The target was the anti-sigma factor antagonist from Spirochaetota bacterium, or possibly one domain of it.

Target sequence: MNIKHEIKDRVLIISIEGELISPQALDTDKHIIALIEKEKKERVIIDLTKVDFIDSTGLGILVTIRLYCKKNKILFATVGVNEKIKRTFTVTEMTSFLNIHDTIDKLL

Starting nanobody (VHH) binder, numbered sequentially along the chain: QVQLVESGGGLVQAGGSLRLSCAASGSISSVLRLGWYRQAPGKQRELVAAIFGNGFILYADSVKGRFTLSRDNAKNTVYLQMNSLKPEDTAVYYCNVVGTDSYWGQGTQVTVSS

Computed backbone of the complex, before any changes:
């Protein structure tokens, strides 16, 4: 699992590649939150375009980051979920909470 | 500073039950996630169950329907009720709190014999 980031104006874009599952995902929220604190941007976008699978650990990572952003008044969105992951979010009622969009283009 | 103390582990036969407790000492501000992880010998630590600051609860697929997470805010304690235990549940179980900082307990051993 790889994590990259880029900055576009006031937006921090965090791209995850691979599987967001145990054990690879462990402490990913800590790493991403530290990056958010360092960069101090008004908006955070989690790009899941290259994520194939999410388990409960991975979902917990996303929820934790979303709550951190809400607490710190940072705008949050998730983009690029595949249809399998989108179904998981729909069943768990996470679509609205994680502010899921098909592509990043509408958010920039 | 926060210290987390786990208790309730032990040896149990398959099909049995255990109840884990995690007591927090000190002040925990702005809790984002509070829950249980486990680490089997030679394996990585994995999420078992967590409750989030908004009240949402997640369980690992492998424990759904068998484990129940609960919280007693008055006692600053989280519980994991583990039913229908399997040998695969054998691990050290760790309490974790994520807020402004991240805190881990020292762990409690759970051993499930066949």

All structures and binding effects described here, however plausible, were computed rather than measured.

## Design 1: CDR2

The binder mutations F52Y, F56V and L58M gave a predicted loss. The nanobody adopted a different pose, in which position 52 exchanged target L67 for L59 while staying against G60 and V63. Binder position 56 moved from target M94 to G60 and V63, and position 58 from target L59 to F97. With the whole interface shifted, no single mutation could be blamed. The starting design remained the parent sequence.

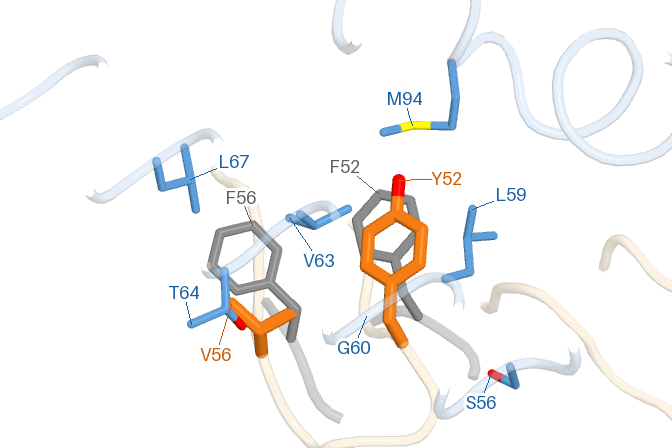
F52Y and F56V near target L59, G60, V63 and M94, with the old binder overlaid on the new pose (old side chains gray, new ones orange, target residues blue). Dashes in these pictures mark polar contacts in a single prediction; the text goes by what most predictions agree on, which may be fewer bonds.

## Design 2: All three CDRs

With R33N, F52N and V98Y in the binder, predicted binding was greatly reduced, and no reliable complex emerged. In the parent sequence, R33 formed a salt bridge with target D29 and a hydrogen bond to T64, while binder F52 lay against target G60, V63 and L67. Asparagine, short and neutral, probably replaced neither the charge nor the ring. The effect of V98Y, at a position that had only grazed target T64, could not be separated.

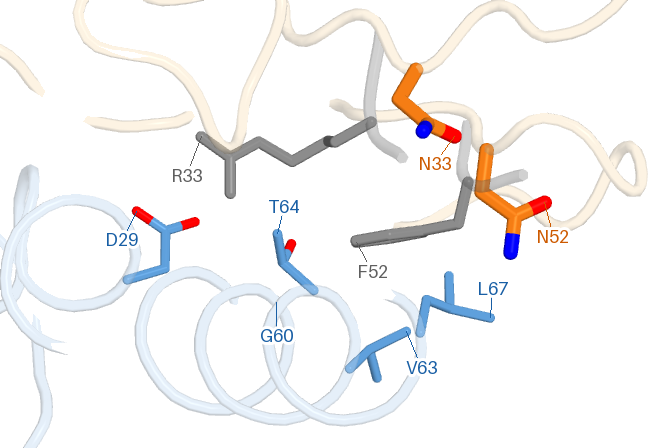
F52N and R33N overlaid on the earlier pose, near target D29, G60, V63, T64 and L67.

## Design 3: CDR2

A binder carrying F52S, N54L and F56L underperformed badly in silico and could not be placed with confidence. Binder F52 and N54 had both touched target L67, and binder F56 had met target M94. Glycine leaves room on a helix surface for a flat ring, and serine at 52 plausibly left that space over target G60 unfilled.

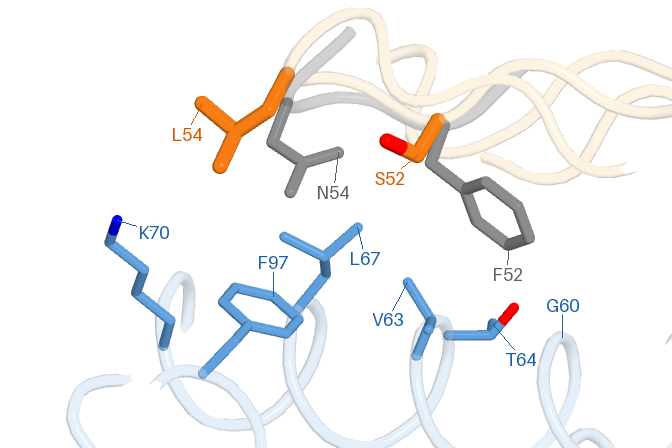
F52S and N54L overlaid on the earlier pose, near target G60, V63, L67 and F97.

## Design 4: All three CDRs

The binder mutations L32F, F52N and T100L produced a large predicted loss, again without a dependable pose. L32 had nestled against target T64, L67 and Y68, where a rigid ring may have fitted poorly, whereas binder T100 had no persistent contact. Removal of the F52 ring, shared with the two preceding designs, was the common suspect.

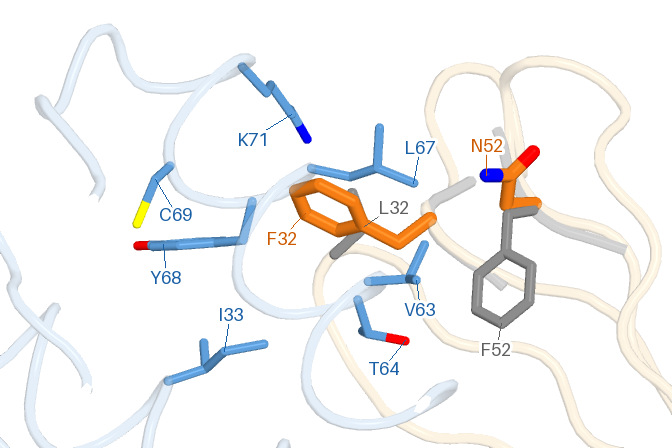
L32F and F52N overlaid on the earlier pose, near target V63, T64, L67 and Y68.

## Design 5: CDR1 and CDR3

Combining S30N, V98Y and T100K in the binder improved predicted binding. Where valine had hardly reached target T64, tyrosine lay against D29, K30, I33 and T64. This broader coverage was the likeliest source of the gain, since an aromatic ring can rest on both hydrophobic residues and the carbon chains of charged ones. Binder position 30 gave up its hydrogen bond to target K71 for a faint contact, and position 100 still had no lasting partner. This design became the parent sequence.

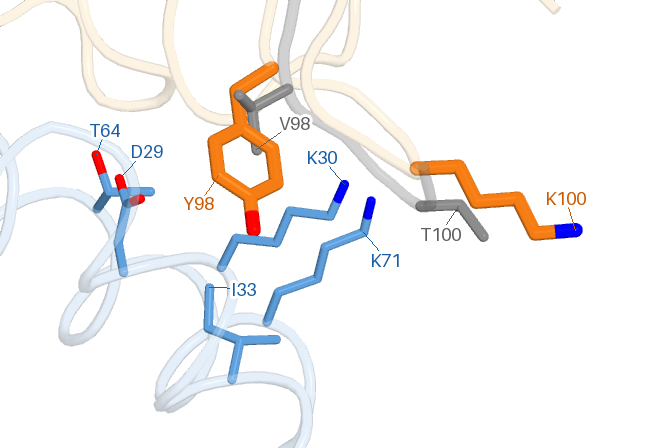
V98Y and T100K, with target D29, K30, I33, T64 and K71.

## Design 6: CDR2 and CDR3

Predicted binding fell with the binder mutations F52Y, L58P and Y98F. Position 52 again lost target L67, proline at 58 left target L59 and only brushed S56, and F98, lacking the hydroxyl, no longer reached target D29. Binder L47 also lost target T57, and binder N54 lost target L67. New contacts from binder F56 to target L59 and V63, and a backbone hydrogen bond between binder Y59 and target S56, apparently did not compensate.

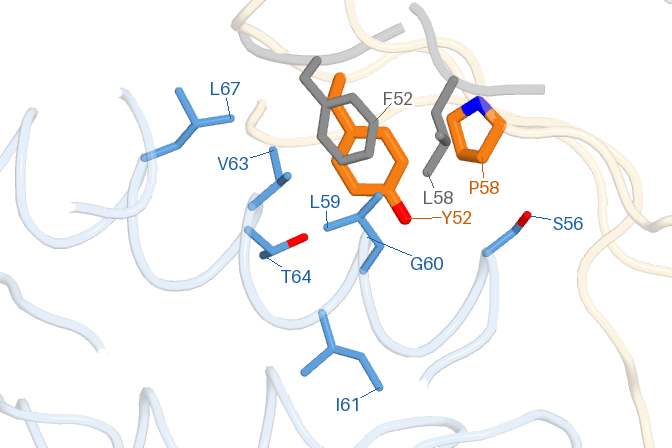
F52Y and L58P, with target S56, L59, G60, V63 and L67.

## Design 7: CDR2 and CDR3

The binder mutations F56Y and D101S left predicted binding essentially unchanged. Tyrosine kept the contact with target M94 and added F97, while serine gave up the salt bridge that binder D101 had made with target K30. The two effects may have cancelled, or both may have been small. Neither mutation was carried forward.

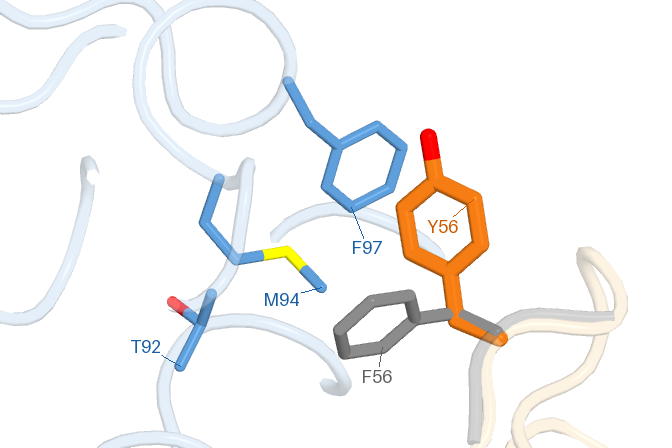
F56Y, with target T92, M94 and F97.

## Design 8: CDR3

A predicted gain followed from G99D and S102N in the binder. Serine at 102 had no stable partner, but the longer asparagine hydrogen-bonded to target D27, its amide being a suitable donor for a carboxylate. Binder D101 also settled against target K30, and binder L47 gained a backbone hydrogen bond to target S56. Position 99 made no sustained contact before or after, although replacing glycine may have stiffened the loop. Both mutations entered the parent sequence.

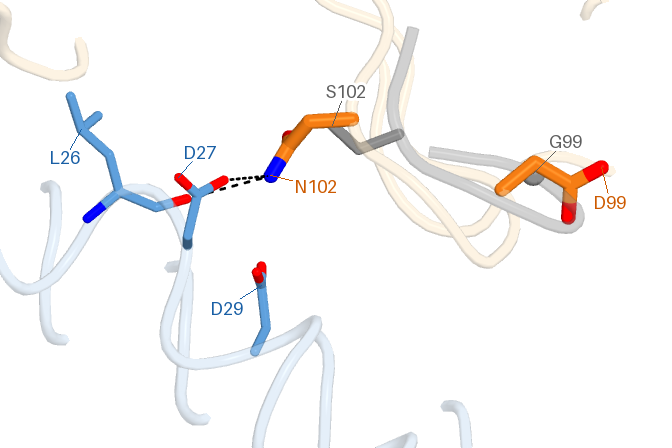
S102N and G99D, with target L26, D27 and D29.

## Design 9: CDR3

The binder with K100T and D101S underperformed in silico. Neither residue at 100 engaged the target steadily, but serine at 101 lost both the salt bridge and the packing with target K30. The hydrogen bonds from binder N102 to target D27 and from binder L47 to target S56 also disappeared. D101 may therefore have helped position its neighbor, which would explain why D101S had seemed tolerable before N102 was present.

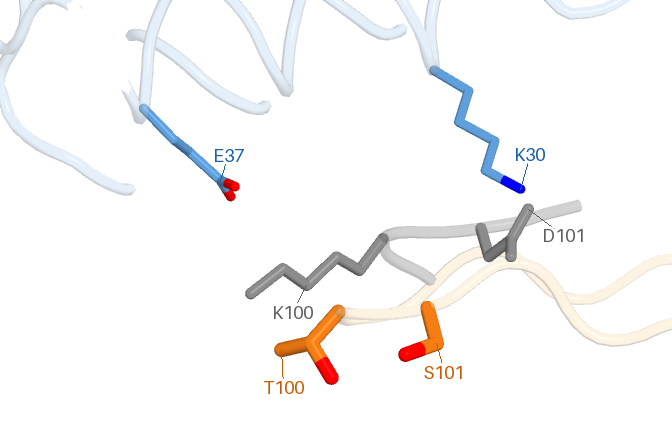
D101S and K100T, with target K30 and E37.

## Design 10: CDR1

Introducing N30G and R33P into the binder sharply reduced predicted binding. The pose changed, and neither position held on to the target. In the parent sequence, N30 had made a backbone hydrogen bond to target K71, and binder R33 had engaged target D29 and T64. Proline offers neither a charge nor a hydrogen-bond donor, and it may also have distorted the backbone.

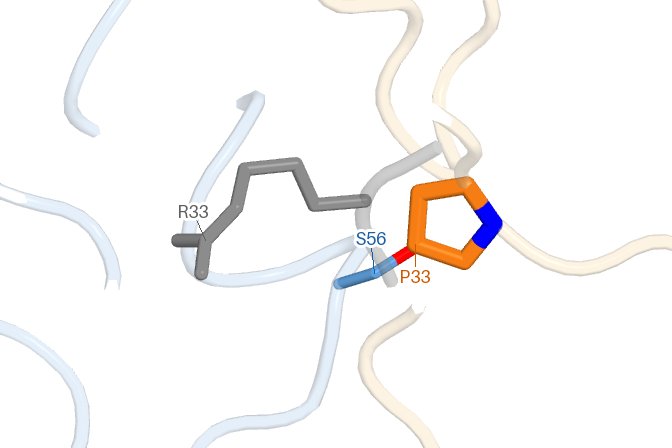
R33P and target S56, with the old binder overlaid on the new pose.

## Design 11: All three CDRs

The binder mutations R33N, N54R and Y98L led to a large predicted loss, with no trustworthy pose. R33 and Y98 had both contacted target D29 and T64, so this patch probably lost two partners at once. Arginine at binder position 54 also introduced a long, charged side chain where asparagine had lain against the hydrophobic target residues L67 and F97.

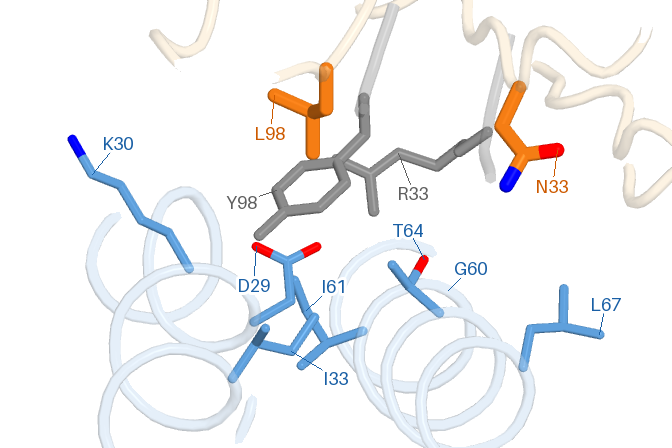
Y98L and R33N overlaid on the earlier pose, near target D29, K30, I33 and T64.

## Design 12: All three CDRs

With N30Y, F52T and Y98L, the binder fell far behind the parent sequence in silico and found no convincing placement. The mutations removed the rings covering target G60, V63 and L67 at one site and D29, K30, I33 and T64 at the other. The smaller replacements presumably covered these surfaces poorly. Whether tyrosine at binder position 30 disturbed the backbone hydrogen bond to target K71 remained unknown.

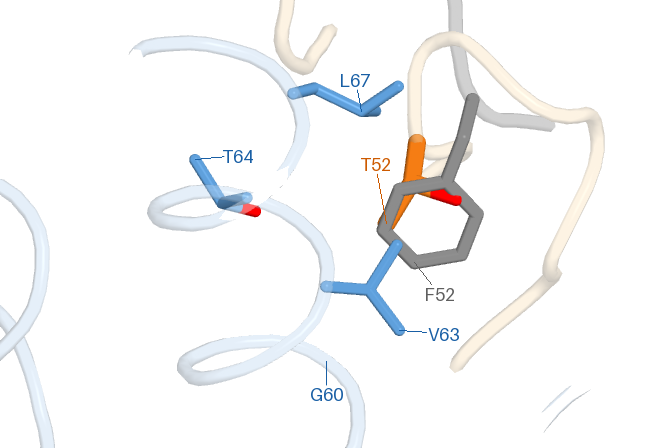
F52T, with target G60, V63, T64 and L67.

## Design 13: CDR2

Predicted binding dropped steeply with N54W, F56L and L58I in the binder. Despite its size, tryptophan kept neither of the contacts that asparagine had made with target L67 and F97. Binder L56 retained target M94 but exchanged F97 for V63, and binder I58 added target V63 to L59. The backbone hydrogen bond between binder L47 and target S56 was lost. Greater hydrophobicity at 54 apparently did not ensure a fit, although the contacts only partly explained so large a loss.

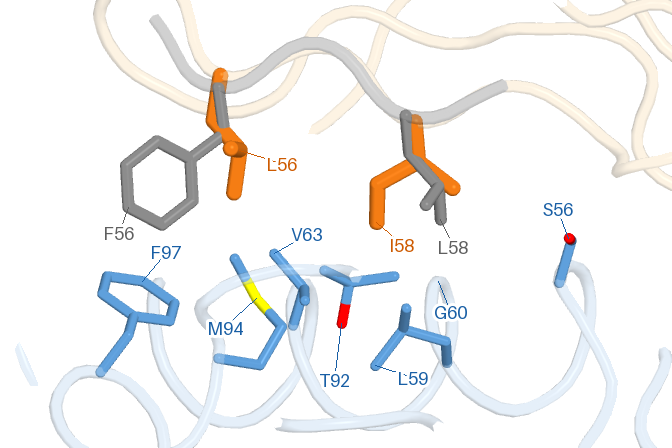
L58I and F56L, with target L59, V63, M94 and F97.

## Design 14: CDR2 and CDR3

The binder mutations L58I and D101L gave a predicted loss. Isoleucine kept target L59 and added S56, but leucine at 101 could not form the salt bridge with target K30 and made no lasting contact. Binder L47 again lost its backbone hydrogen bond to target S56. The missing charge pair was a plausible cause, although the branched isoleucine may have contributed.

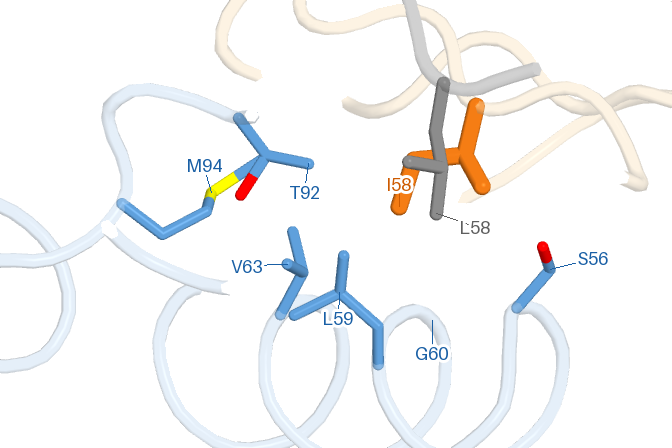
L58I, with target S56, L59, G60 and V63.

## Design 15: CDR2 and CDR3

A binder bearing F56R, Y98L and N102S underperformed severely in silico, yielding no credible complex. The replaced residues had contacted, respectively, target M94 and F97, the patch around target K30 and I33, and target D27. Every design containing Y98L had now lost its pose, which implicated the missing ring without isolating it.

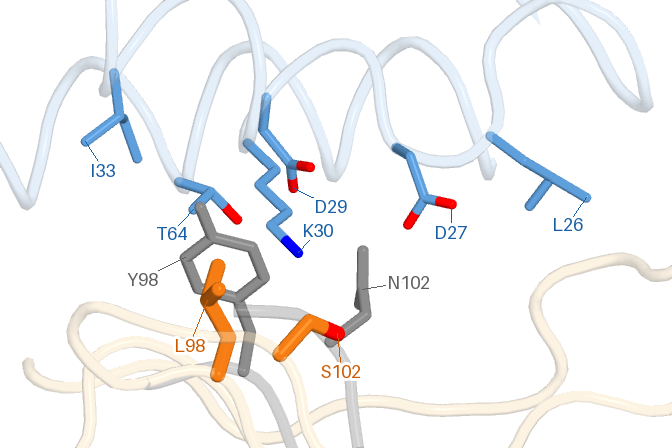
Y98L and N102S, with target D27, D29, K30, I33 and T64.

## Design 16: CDR1 and CDR2

The binder with L34V, G53M and F56K outperformed the parent sequence in silico. Glycine at 53 had scarcely touched target L67, whereas the flexible, nonpolar methionine lay against both L67 and K71, a likely source of the gain. Binder K56 still contacted target M94, presumably through its carbon chain. Binder positions 54 and 56 both lost target F97, suggesting that this contact was dispensable, and position 34 stayed out of steady contact. All three mutations joined the parent sequence.

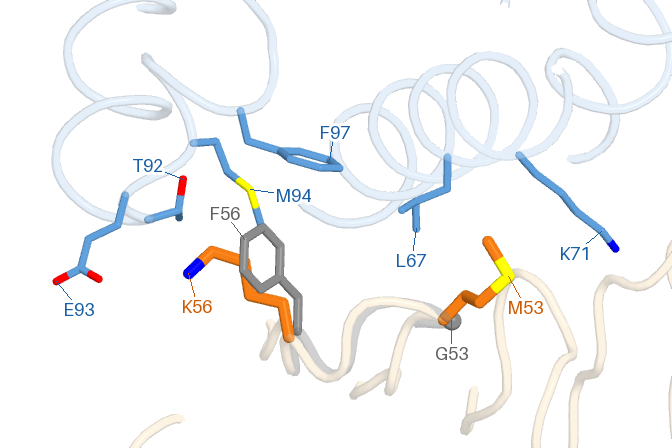
F56K and G53M, with target L67, K71, M94 and F97.

## Design 17: CDR1

The binder mutations L32F and R33T caused a large predicted loss and left the pose unresolved. Threonine could not reproduce the salt bridge with target D29 and was probably too short to hydrogen-bond to T64. Phenylalanine may also have crowded target T64, L67 and Y68, where leucine had fitted. The parent sequence was retained.

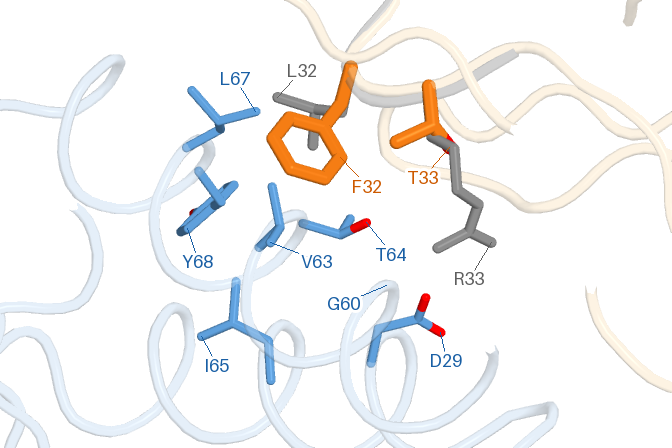
L32F and R33T overlaid on the earlier pose, near target D29, T64, L67 and Y68.

## What the predictions favored

Design 16 was the best overall, with a confidently modelled interface and predicted binding far better than that of the starting nanobody.

Final sequence: QVQLVESGGGLVQAGGSLRLSCAASGSISNVLRVGWYRQAPGKQRELVAAIFMNGKILYADSVKGRFTLSRDNAKNTVYLQMNSLKPEDTAVYYCNVYDKDNYWGQGTQVTVSS

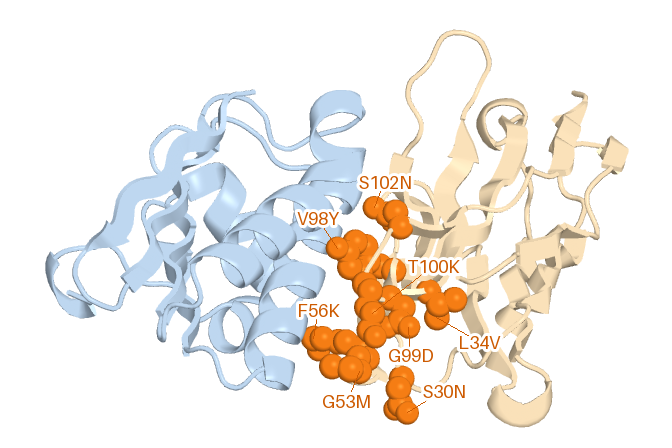
The final complex, with the target in pale blue, the binder in pale orange and side chains that differ from the start as orange spheres.

The predictions favored nonpolar coverage of the target helix running from S56 to K71. This came from binder F52 over target G60, V63 and L67, binder L32 against target T64, L67 and Y68, binder M53 against target L67 and K71, and binder L58 on target L59. In the binder framework, Y37, Q44 and R45 covered target S22, P23 and L26, and L47 met target S56 and T57. These framework residues were never mutated.

On the neighboring, charged helix, the predictions favored complementary partners: binder R33 for target D29, binder D101 for target K30, and the amide of binder N102 for target D27 and D29. A broad ring at binder position 98, preferably tyrosine, spanned both helices through target K30, I33 and T64.

The changes to avoid were replacing binder R33 or F52, even with tyrosine at 52, shrinking Y98, and removing the charge at 101 once N102 was present. Designs with larger residues at binder 32 or 54, or any substitute for L58, also fared worse in silico, while position 56 accommodated phenylalanine, tyrosine or lysine. Because every design combined mutations, these preferences remained inferences from recurring patterns.